# Side-chain swaps in a minibinder for a hemerythrin-like protein

The binder covered a mostly helical surface of a hemerythrin-like domain-containing protein from Pseudomonadota. This surface had a hydrophobic middle, acidic residues on either side and the target's C-terminal tail along one edge.

Target sequence: MKNLIWTDNLNTGIDVIDNQHKRIVDYINKLYHVHNNNAGKVAMKDVIDELVDYTLTHFAFEEGMLDDYHYARLDEHKALHEQFAAQVRELRDRFDASESASVELNNLMVTWLFNHILHEDAKYVPVVPKSKH

Starting sequence of the 87-residue minibinder: SEKKEKKEKLKRIRKILEKNGDNDKLKEALDFLDEVDPDDETQILYFIYYAKATIQAIGEKDPELAKKLEDLKKLLIELKKIVNKNQ

At the start, binder helix 3 laid Tyr46, Tyr49, Tyr50 and Ala53 around target Phe61. On the flanks, binder Lys25 and Lys80 formed salt bridges with target Asp53 and Asp68, respectively.

All structures and outcomes here are computed predictions, untested by experiment. Each variant was built on and compared with the baseline, the best design up to that point. Swapped residues always belong to the binder.

## 1. Leu45 to Ile

Swapping Leu45 to Ile was expected to reduce affinity sharply. Leucine had grazed target Tyr69, whereas isoleucine kept no lasting contact. Binder Thr42 and Tyr46 also lost contacts with the target's tail, suggesting that the β-branched side chain disturbed this end of helix 3.

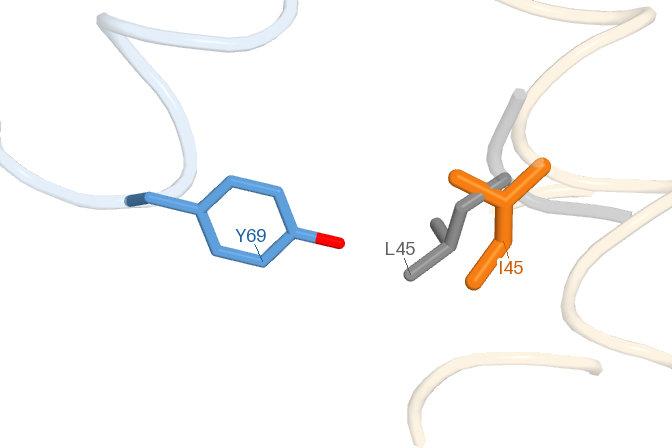
Leu45 to Ile beside target Tyr69, with the old side chain in gray, the new one in orange and the target in blue. Here and below, any dashes link polar atoms that lie close in one sampled model; some don't hold up in repeat predictions, and the text doesn't count them.

## 2. Glu28 to Leu

Glu28 to Leu, on helix 2, was expected to enhance affinity and became the baseline. A salt bridge with target Arg23 gave way to light contact with target Arg23, Tyr27 and Tyr54, while binder Tyr50 settled against target Tyr54 and Thr57. A nonpolar side chain may suit this partly aromatic patch better than a charge.

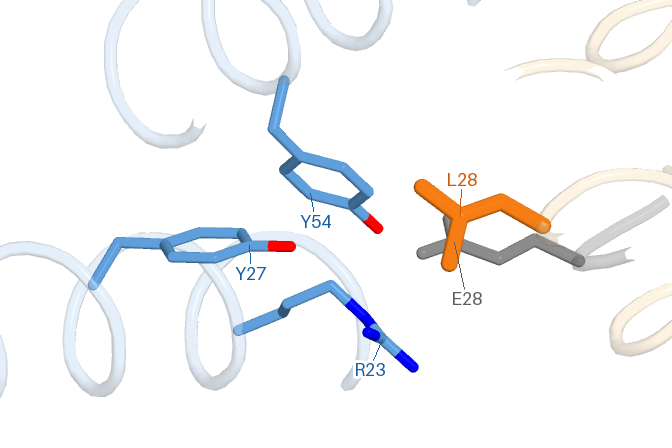
Glu28 to Leu with target Arg23, Tyr27 and Tyr54.

## 3. Tyr49 to His

Tyr49 to His was expected to leave affinity about the same, so the baseline stood. Both rings lay against target Phe61, Gly64, Met65 and Asp68 and hydrogen-bonded to that aspartate. The smaller polar ring apparently did the same job.

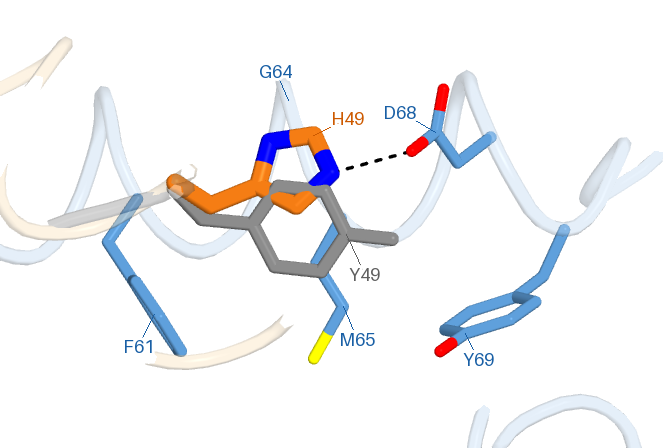
Tyr49 to His with target Phe61, Gly64, Met65, Asp68 and Tyr69.

## 4. Leu28 to Gln and Tyr46 to Ile

Together, Leu28 to Gln and Tyr46 to Ile were expected to reduce affinity greatly. The variant could not be placed reliably on the target, so its contacts were unknown. Tyr46 had rested on target Val16 and Phe61 and hydrogen-bonded to the backbone of target Pro129. An isoleucine side chain cannot make that bond, but either swap could have contributed.

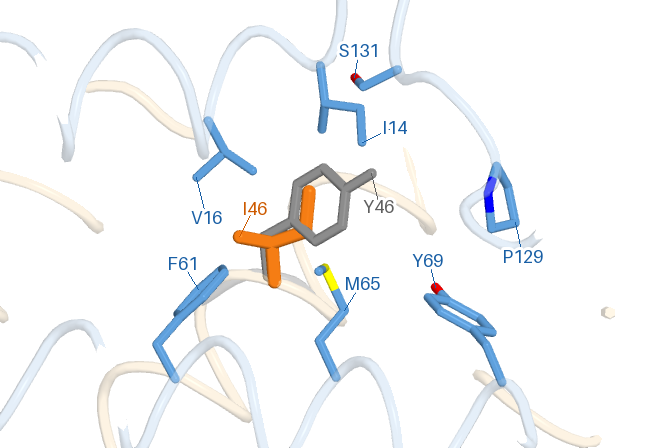
Tyr46 to Ile, with the variant laid onto the earlier design's pose, near target Val16, Phe61, Met65 and Pro129.

## 5. Phe32 to Leu and Glu60 to Gly

Combining Phe32 to Leu with Glu60 to Gly was expected to reduce affinity substantially. Position 32 lost its packing against target Val16 and Phe61, and position 60 its salt bridge with target Arg89. Binder Lys61 also parted from target Asp53. Leucine may have lacked reach and glycine may have loosened helix 3, though the effects were not separated.

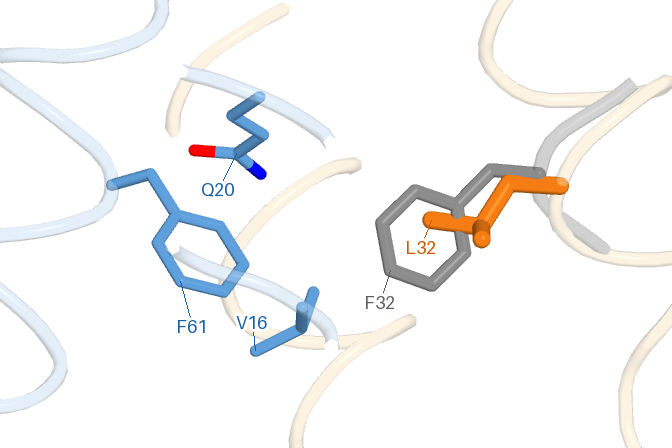
Phe32 to Leu with target Val16, Gln20 and Phe61.

## 6. Asn84 to Lys

With Asn84 to Lys, expected affinity hardly moved, and the swap was dropped. Asparagine, on helix 4, had no regular partner, and lysine only brushed target Asp68 without forming a salt bridge.

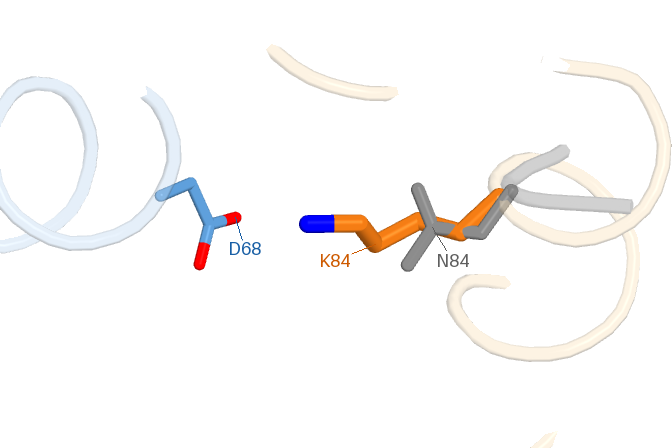
Asn84 to Lys with target Asp68.

## 7. Glu41 to Asp and Asn86 to Ser

The variant carrying Glu41 to Asp and Asn86 to Ser was expected to bind much like the baseline and was set aside. Neither position engaged the target consistently before or after, which probably explains the result.

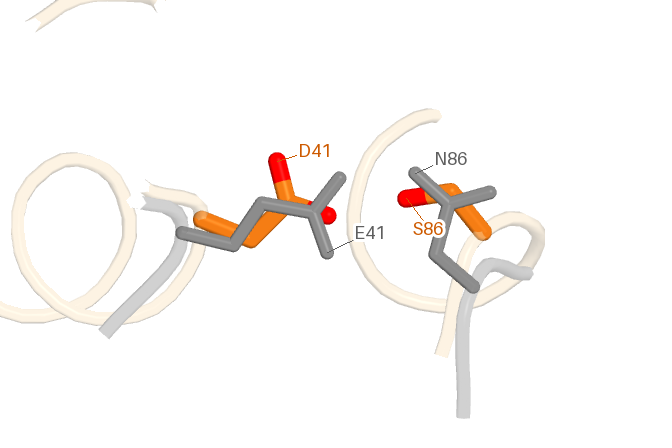
Glu41 to Asp and Asn86 to Ser, with no target residue close enough to draw.

## 8. Tyr46 to Lys

Changing Tyr46 to Lys was expected to reduce affinity severely. Lysine still touched target Val16 but gave up target Phe61, and its hydrogen bond went to the backbone of target Lys132 instead of Pro129. A flexible, charged chain seemed a poor substitute for a ring in this largely nonpolar site.

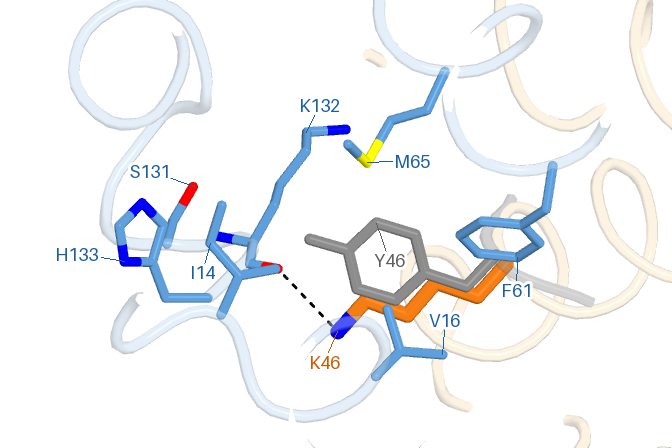
Tyr46 to Lys with target Val16, Phe61, Met65 and Lys132.

## 9. Tyr50 to Arg

For Tyr50 to Arg, a large drop in affinity was expected. Tyrosine had nestled against target Tyr54, Thr57 and Phe61, while the variant yielded no dependable binding arrangement. Burying a charge among those residues was plausibly costly.

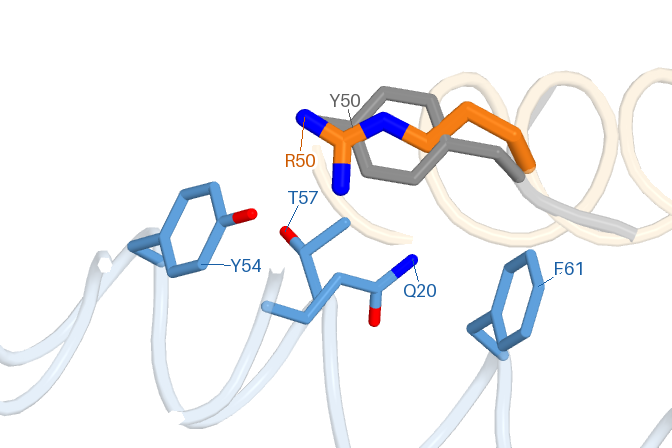
Tyr50 to Arg with target Gln20, Tyr54, Thr57 and Phe61.

## 10. Thr54 to Leu

Thr54 to Leu was expected to enhance affinity and joined Leu28 in the baseline. Threonine had scarcely reached target Thr57, whereas leucine packed against it, probably filling spare room beside helix 3. Binder Asp40, Thr42 and Gln43 also gained contacts with the target's tail, although some packing elsewhere was lost.

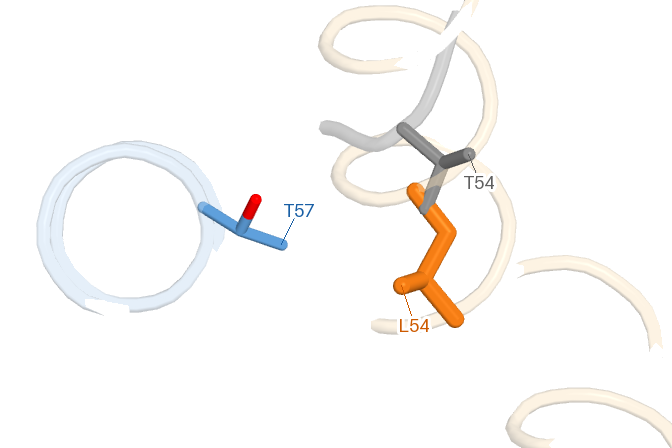
Thr54 to Leu with target Thr57.

## 11. Tyr49 to His and Glu60 to Arg

Pairing Tyr49 to His with Glu60 to Arg was expected to enhance affinity, and both were carried forward. Glu60 had by now only skimmed target Arg89. Arginine instead formed a salt bridge with target Asp53, hydrogen-bonded to its backbone and to target Thr57, and leaned on target Leu56.

His49 kept the hydrogen bond to target Asp68. Because that swap alone had been neutral on an earlier baseline, Arg60 was the likelier source of the gain, though it was never tried separately.

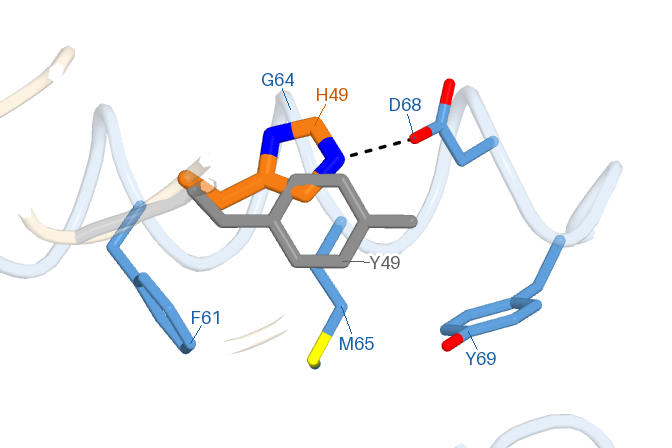
Tyr49 to His with target Phe61, Gly64, Met65, Asp68 and Tyr69.

## 12. Tyr46 to Asp and Tyr50 to Phe

Tyr46 to Asp plus Tyr50 to Phe was expected to reduce affinity steeply. Asp46 formed a salt bridge with target Lys132 but lost the hydrogen bond to target Pro129, and binder Asp40 and Thr42 shed contacts with the tail. Phe50 stayed against target Tyr54 and Phe61, without the hydroxyl that had bonded to the former. This variant alone could not show which swap mattered more.

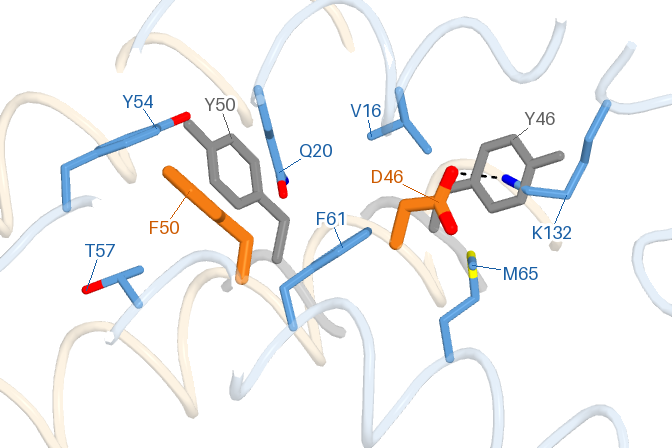
Tyr46 to Asp and Tyr50 to Phe with target Val16, Tyr54, Phe61 and Lys132.

## 13. Ala57 to Lys

The swap of Ala57 to Lys was expected to reduce affinity greatly. Both residues made only glancing contact around target Asp53 and Thr57, but with lysine present, binder Arg60 lost its hold on target Asp53 and Leu56. The long cationic chain probably crowded or repelled the arginine one helical turn away.

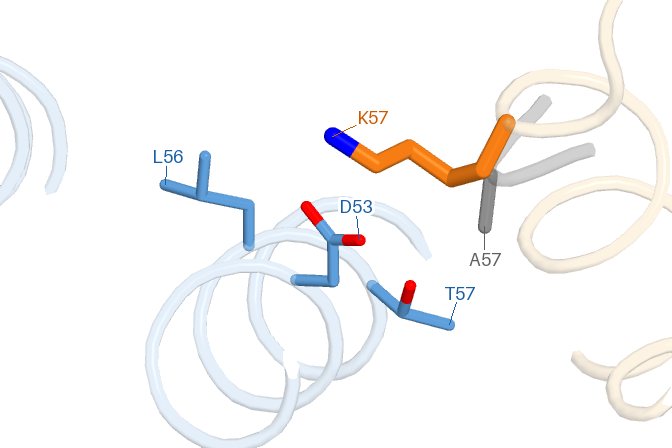
Ala57 to Lys with target Asp53, Leu56 and Thr57.

## 14. Ala53 to Pro

Ala53 to Pro brought a steep fall in expected affinity. Alanine had fitted against target Thr57, Ala60 and Phe61, and no trustworthy complex emerged for the variant. Proline lacks a backbone amide hydrogen and likely distorted helix 3 at the center of the interface.

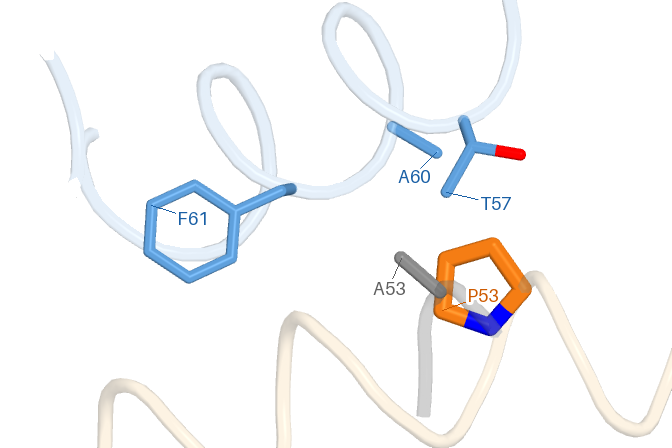
Ala53 to Pro with target Thr57, Ala60 and Phe61.

## 15. Leu45 to Met and Tyr50 to Phe

Leu45 to Met with Tyr50 to Phe left expected affinity essentially unchanged, and neither was kept. Methionine, like leucine, lightly touched target Asp68 and Tyr69. Phe50 retained target Gln20 and Phe61 but lost target Tyr54. The hydroxyl at position 50 thus looked dispensable, pointing to Asp46 as the main liability in variant 12.

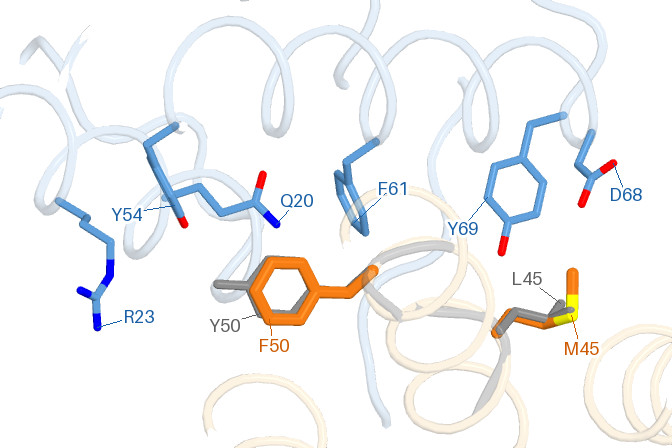
Tyr50 to Phe and Leu45 to Met with target Gln20, Tyr54, Phe61, Asp68 and Tyr69.

## 16. Thr42 to Val

Thr42 to Val was expected to have little effect on affinity and was not adopted. The similarly shaped valine stayed against target Pro129 and Ser131 and added target Lys130, so shape may have mattered more here than the hydroxyl.

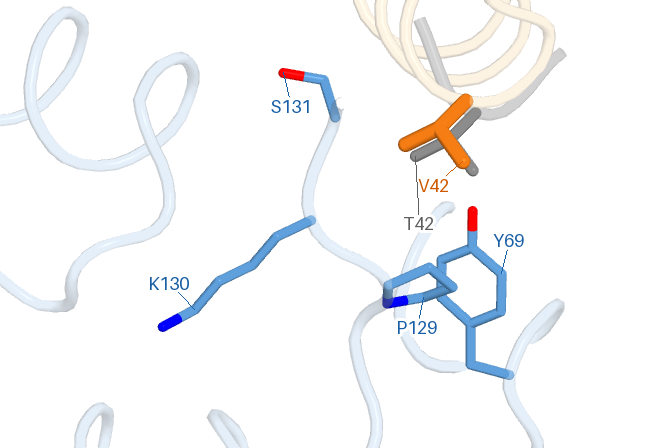
Thr42 to Val with target Tyr69, Pro129, Lys130 and Ser131.

## 17. Asn23 to Ser and Tyr46 to Asp

Asn23 to Ser alongside Tyr46 to Asp was expected to reduce affinity. Position 23, in a loop, had no persistent target contact in either form. Asp46 again traded the bond to target Pro129 for a salt bridge with target Lys132, while binder Asp40 let go of the tail. This echo of variant 12 implicated the aspartate, although the penalty was smaller.

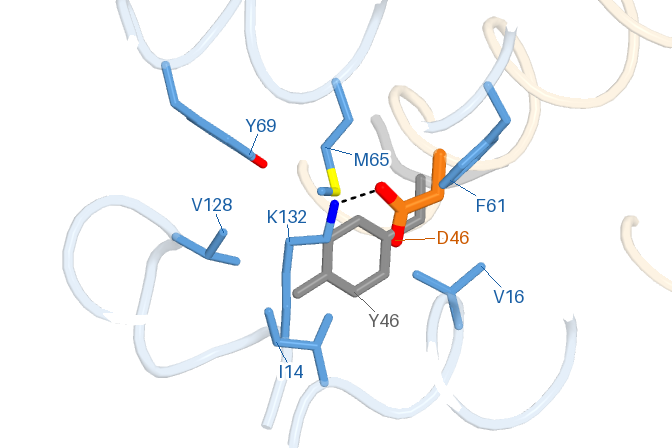
Tyr46 to Asp with target Val16, Phe61, Met65 and Lys132.

## 18. Lys25 to Arg

After Lys25 to Arg, affinity was expected to remain about level, so lysine stayed. Either residue formed a salt bridge with target Asp53, suggesting that the positive charge counted for more than its shape.

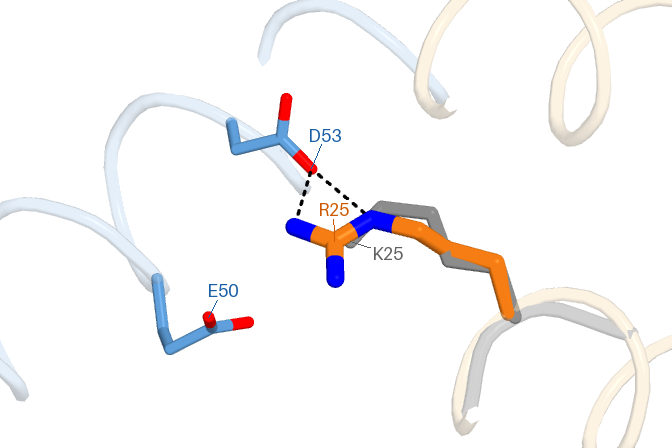
Lys25 to Arg with target Glu50 and Asp53.

## The final design

Variant 11 was the best overall, carrying Glu28 to Leu, Tyr49 to His, Thr54 to Leu and Glu60 to Arg. Together these were expected to enhance affinity greatly over the start, and the interface was predicted with confidence.

Final sequence: SEKKEKKEKLKRIRKILEKNGDNDKLKLALDFLDEVDPDDETQILYFIHYAKALIQAIGRKDPELAKKLEDLKKLLIELKKIVNKNQ

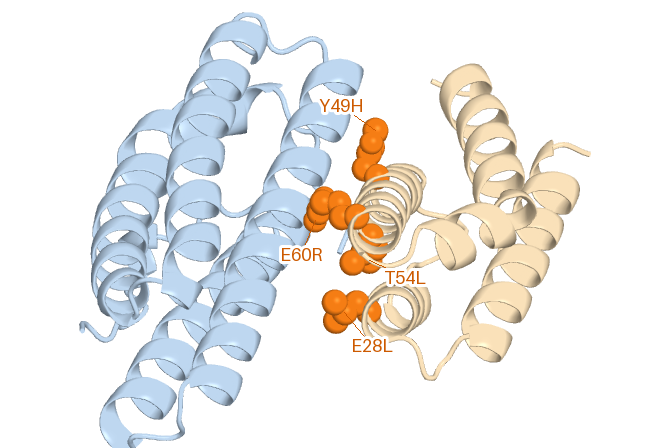
The whole final complex, with the target in pale blue, the binder in pale orange and side chains that differ from the start as orange spheres.

## What this target wants from a binder

The predictions favored an unbroken helix 3 across target Phe61. On the binder, that meant tyrosine at 46 to reach the tail's backbone, a hydrogen-bonding ring at 49 facing target Asp68, an aromatic ring at 50 and alanine at 53. Leucine was preferred at 28 and 54, and Phe32 stayed against target Val16. The favored design met target Asp53 with binder Lys25 and Arg60, and target Asp68 with binder Lys80.

The predictions disfavored charge at binder positions 46 and 50, isoleucine at 45, proline at 53, lysine at 57, and Leu32 combined with Gly60. Overall, they favored nonpolar and aromatic packing in the middle, with uncrowded positive charges at the acidic edges.